Student: How does a nanobody grip a patch of helices and loops where greasy side chains sit among charged groups and exposed backbone?

Tutor: It has to cover the nonpolar surface while giving buried polar groups a partner. That is the problem on our target, a zinc-binding protein. Every structure and binding effect here is a computed estimate, untested by experiment.

Student: The target is: MMSIGILPCQGSSNTGMMTNKVTLNKVDGKEFKTVCALGLPLGIEGIIKNAKSNEGFVALNGCPIKCASKALLSVGIDDFKEITVTDLGIQKNGNMKDETGIEKLSDKLDEVVESLRKIQ

The starting nanobody is: QVQLVESGGGLVQPGGSLRLSCAASGFTFSSINVNWYRQVPGQGLEWVTSILSGGITNYADSVKGRFTVSRDNPKSTVSLQMNSLKPEDTGVYYCMAFGFFSDEPPHWGQGTQVTVSS

Numbering runs sequentially along each chain, not by an antibody scheme. The first round mutates the binder's S to Q at position 102, in CDR3, where the backbone hydrogen-bonds to target K70. What happens to binding?

Tutor: It probably deteriorates sharply, and no reliable pose emerges. Glutamine keeps the same backbone, so its longer side chain may disturb the loop. We keep the starting design.

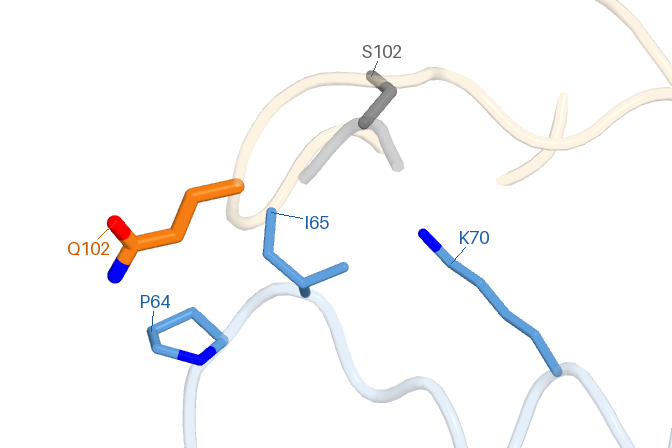
S to Q at position 102, overlaid on the earlier pose near target P64, I65 and K70, with the old side chain gray, the new one orange and target residues blue. These views use one predicted model apiece and draw its polar contacts as dashes; only those that persist from model to model count as bonds in the text.

Student: Next come N to F at 33 in CDR1, G to S at 99 and S to D at 102. N33 has no steady contact, while the other two bond to target K70 through their backbones. Can you summarise the consequence?

Tutor: Greatly enhanced binding is predicted, and this becomes the current lead. F33 packs against target P41 and S74, and the backbone bonds from 99 and 102 persist. Binder F100 gains C67 but loses its bond to K70, I56 shifts from L42 to G43, and N58 loses its bond to S74. Added aromatic packing and an acid near a lysine could both help, but no mutation is isolated.

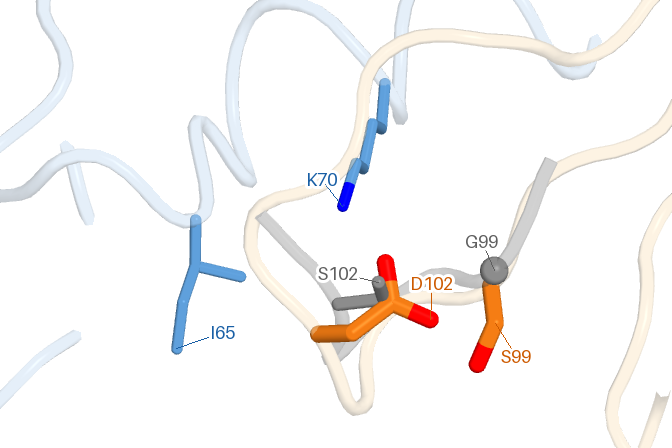
S to D at 102 and G to S at 99, beside target I65 and K70.

Student: Is binding better after S to D at 53, a CDR2 position without steady target contact?

Tutor: Not better; it is predicted to be about unchanged. Aspartate finds no partner either, which may be why. The current lead stays.

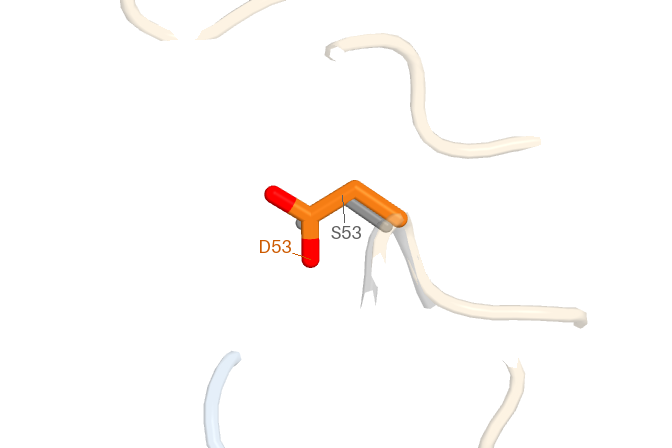
S to D at 53, with no target residue close enough to draw.

Student: Binder S50, in CDR2, hydrogen-bonds to the backbone of target S74. Does S to L at 50 represent an improvement?

Tutor: No, a large predicted regression, with no dependable pose. Leucine cannot make that bond and presumably offers nothing suitable in exchange. We drop it.

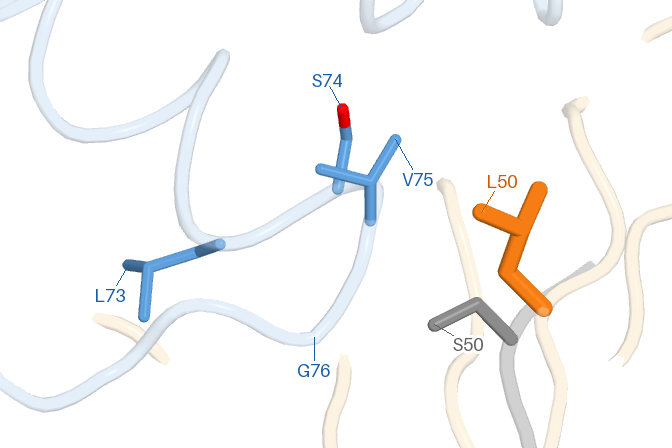
S to L at 50, near target L73, S74, V75 and G76.

Student: Take L to Y at 52, F to N at 98 and D to G at 103. L52 touches target P41 and L42, F98 lies against K70, L73 and S74, and D103 meets P64 and I65. Would you expect the hold to loosen?

Tutor: Yes, it is expected to loosen greatly, so the current lead stands. The model cannot place this variant convincingly. Losing the F98 ring is a plausible cause, but any of the three could contribute.

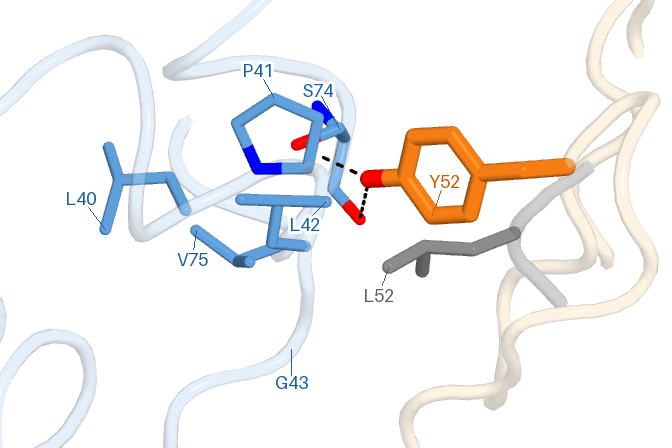
L to Y at 52, near target P41, L42, G43 and S74.

Student: What about S to Y at 50, N to Y at 58 and F to W at 98? S50 bonds to target S74, N58 only grazes I48, S74 and V75, and F98 covers K70, L73 and S74. How would you describe the impact?

Tutor: Strongly negative, most likely, and again the pose is uncertain. Three enlarged side chains may crowd the interface, though we cannot blame one. None is kept.

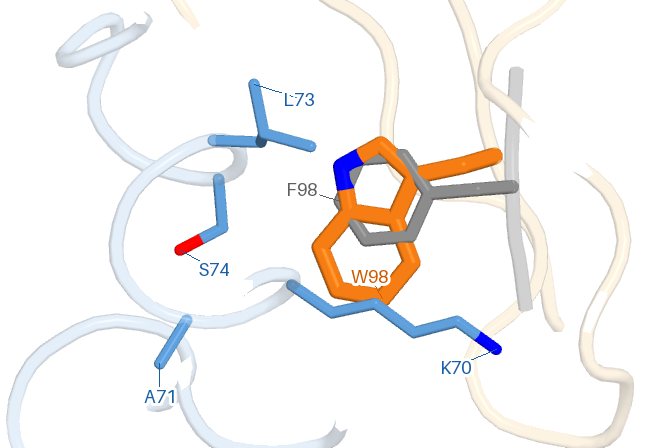
F to W at 98, near target K70, A71, L73 and S74.

Student: Binder N35 bonds to the backbone of target L73, and the backbone of D102 bonds to K70. What happens with N to W at 35 and D to Y at 102?

Tutor: Binding probably deteriorates badly, with no trustworthy pose, and we discard both. Bulky rings replace compact polar groups, perhaps disrupting the bond to L73 and the loop beside K70.

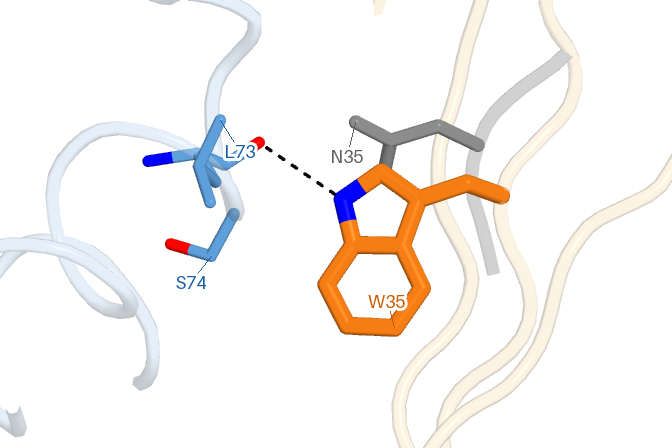
N to W at 35, beside target L73 and S74.

Student: Now F to D at 98 and F to N at 100. F98 rests on target K70, L73 and S74, and F100 on P41, C67, K70 and A71. What is the consequence, in brief?

Tutor: Much reduced predicted binding, without a credible pose. Small polar groups probably cannot replace rings that cover nonpolar surface, including the hydrocarbon stem of K70. The current lead stays.

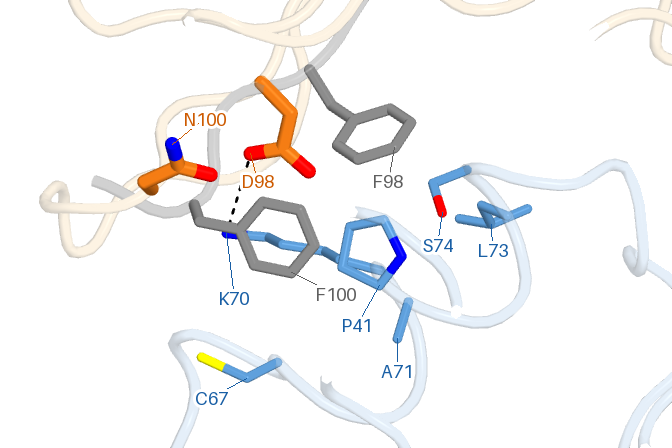
F to N at 100 and F to D at 98, near target P41, C67, K70 and L73.

Student: Is binding better after S to Y at 50 with L to M at 52? The serine bonds to target S74, and the leucine touches P41 and L42.

Tutor: Not better; the prediction is roughly level, so neither is adopted. Y50 packs on target V75, which binder W47 stops touching, and M52 meets P41 and G43. New packing may offset the lost hydrogen bond. Position 50 can therefore accept a large residue, at least alongside M52.

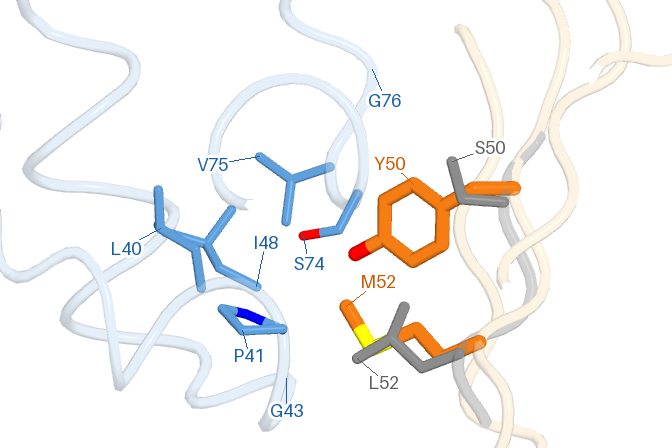
L to M at 52 and S to Y at 50, near target P41, G43, S74 and V75.

Student: Binder G54, in CDR2, makes no steady target contact. Is G to T at 54 an improvement?

Tutor: Yes, a predicted improvement, and it becomes the current lead. Threonine makes no steady contact either, so contacts do not explain the gain. It might restrict the loop's flexibility.

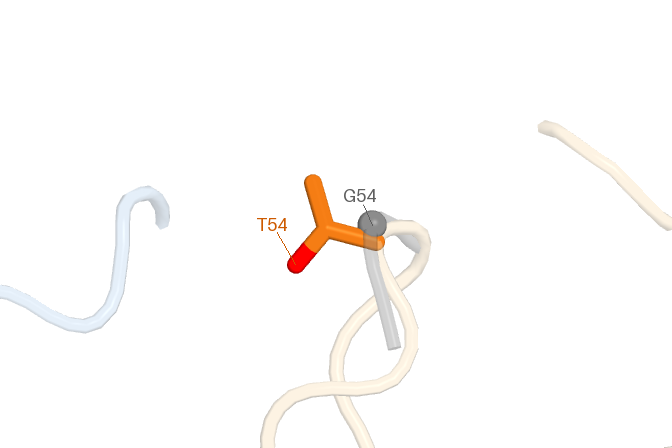
G to T at 54, with no target residue within drawing range.

Student: Would S to T at 99 with F to I at 100 loosen the hold? The backbone of S99 bonds to target K70, and F100 contacts P41, C67 and K70.

Tutor: Yes, the modelled hold loosens considerably, and we keep neither. T99 retains the bond, but I100 reaches only P41, and binder Y37 stops packing against D78. Isoleucine may be greasy enough yet lack the ring's reach, although T99 could share the blame.

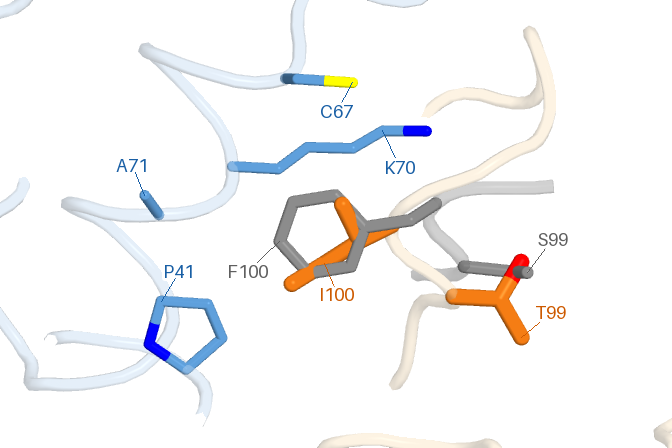
F to I at 100 and S to T at 99, near target P41, C67, K70 and A71.

Student: How would you describe the impact of F to R at 98 with S to N at 99? F98 packs against target K70, L73 and S74, while S99 has its backbone bond to K70.

Tutor: Very negative, most likely, so the current lead stands. N99 keeps the bond. R98 packs only on K70, bringing positive charges together, and repulsion is a reasonable suspect. Binder F33 trades P41 for L73, I56 loses G43, and F100 loses C67 while regaining a backbone bond to K70.

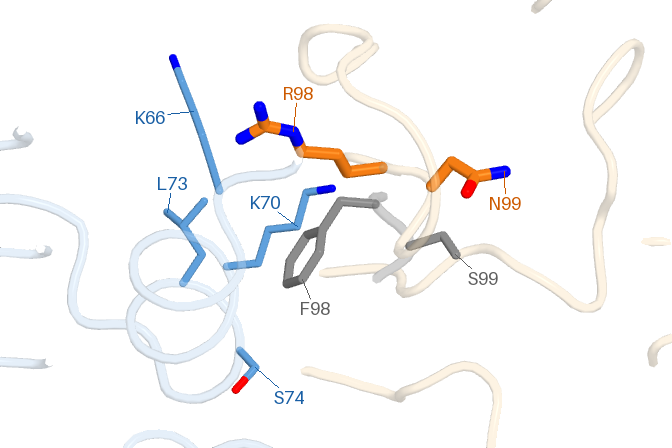
F to R at 98 and S to N at 99, near target K66, K70, L73 and S74.

Student: What happens with S to Q at 50, replacing the serine that bonds to target S74?

Tutor: Binding probably deteriorates steeply, with no settled pose, and serine stays. Glutamine can hydrogen-bond, but may be too long to reproduce serine's geometry while lacking the flat packing surface of tyrosine.

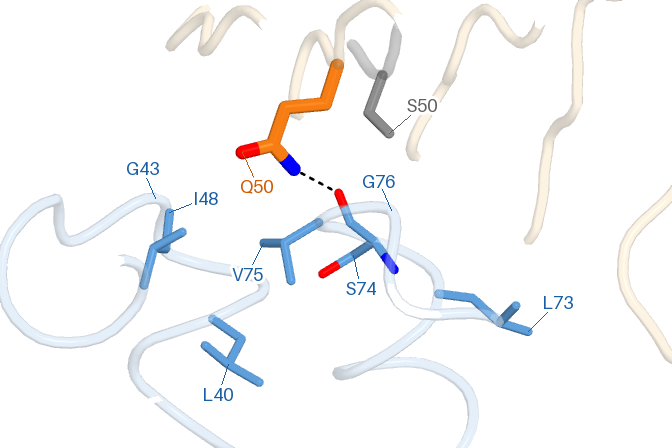
S to Q at 50, near target I48, L73, S74 and V75.

Student: Consider L to S at 52 with S to D at 53. L52 now touches target P41 and S74, while S53 has no steady contact. Can you summarise the effect?

Tutor: Enhanced binding is predicted, giving a new current lead. S52 just brushes P41, D53 has no steady partner, and binder I56 regains L42. A smaller residue at 52 may let the loop settle. D53 alone was neutral earlier, which points toward S52, but that was before T54 arrived.

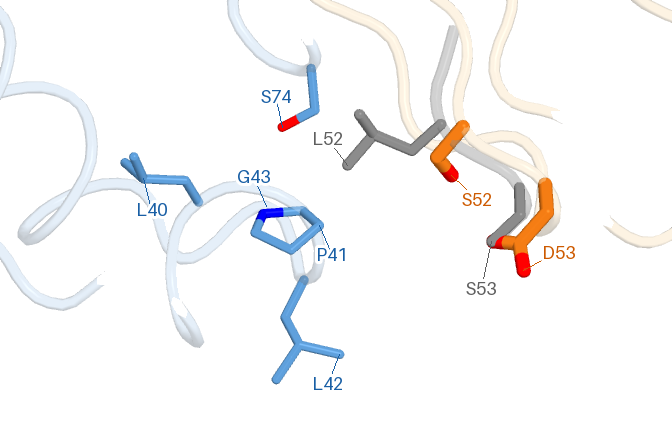
L to S at 52 and S to D at 53, near target P41, L42, G43 and S74.

Student: Is binding better after F to Y at 101, a CDR3 residue with no steady target contact?

Tutor: Not better; the computed result is about the same, and we keep phenylalanine. The tyrosine does not engage the target either. Binder Y37 loses its hydrogen bond to D78, apparently at little cost.

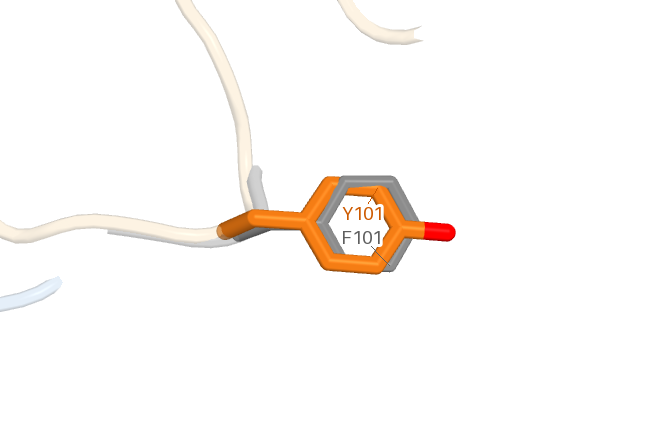
F to Y at 101, with no target residue near enough to show.

Student: Does S to T at 52 with F to P at 100 represent an improvement? S52 grazes target P41, and F100 spans P41, C67, K70 and A71.

Tutor: No, a large predicted regression, and neither is kept. T52 packs on P41, but P100 only skims I65 and K70, and binder F98 loses S74. Proline removes the aromatic ring and constrains the backbone, making it the likelier cause.

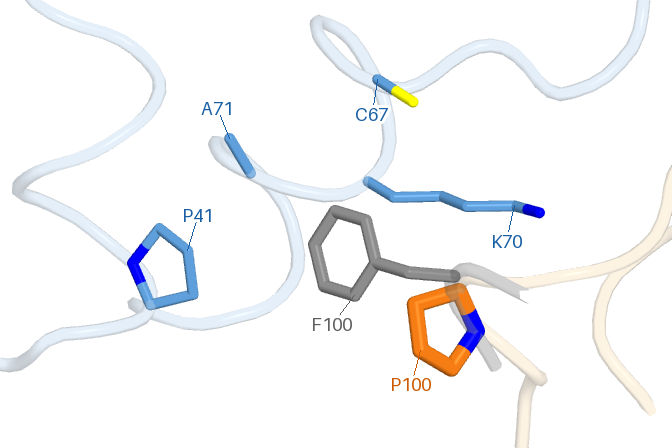
F to P at 100, near target P41, C67, K70 and A71.

Student: Which design comes out best overall?

Tutor: The current lead, carrying F33, S52, D53, T54, S99 and D102. It has a confidently modelled interface and is predicted to bind far better than the start.

Its sequence is: QVQLVESGGGLVQPGGSLRLSCAASGFTFSSIFVNWYRQVPGQGLEWVTSISDTGITNYADSVKGRFTVSRDNPKSTVSLQMNSLKPEDTGVYYCMAFSFFDDEPPHWGQGTQVTVSS

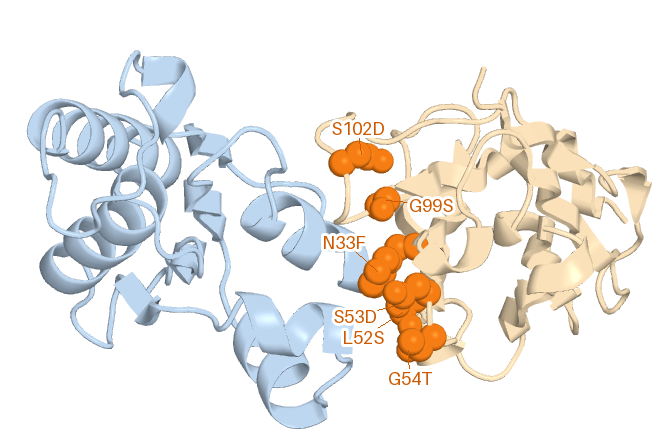
The whole final complex, with the target pale blue, the binder pale orange and side chains that differ from the start as orange spheres.

Student: What does this target want from a binder?

Tutor: The predictions favor aromatic cover around target P41 and the helix from C67 to S74, supplied by binder F33, F98 and F100. Every variant replacing F98 or F100 fares far worse, though always with other mutations present. Around them, binder W47 covers V75 and G76, M96 meets L73, I56 meets L42, and Y37 engages D78.

They also favor compact polar residues: binder N35 and S50 bonding to the backbone of target L73 and S74, and S99 and D102 offering their own backbones to K70. In CDR2, they prefer threonine at 54 and serine at 52 paired with aspartate at 53, despite little direct contact.

The modelled results argue against leucine or glutamine at 50 and glutamine at 102. More tentatively, they warn against bulky rings at 35 and 102, and against a positive charge at 98 beside target K70.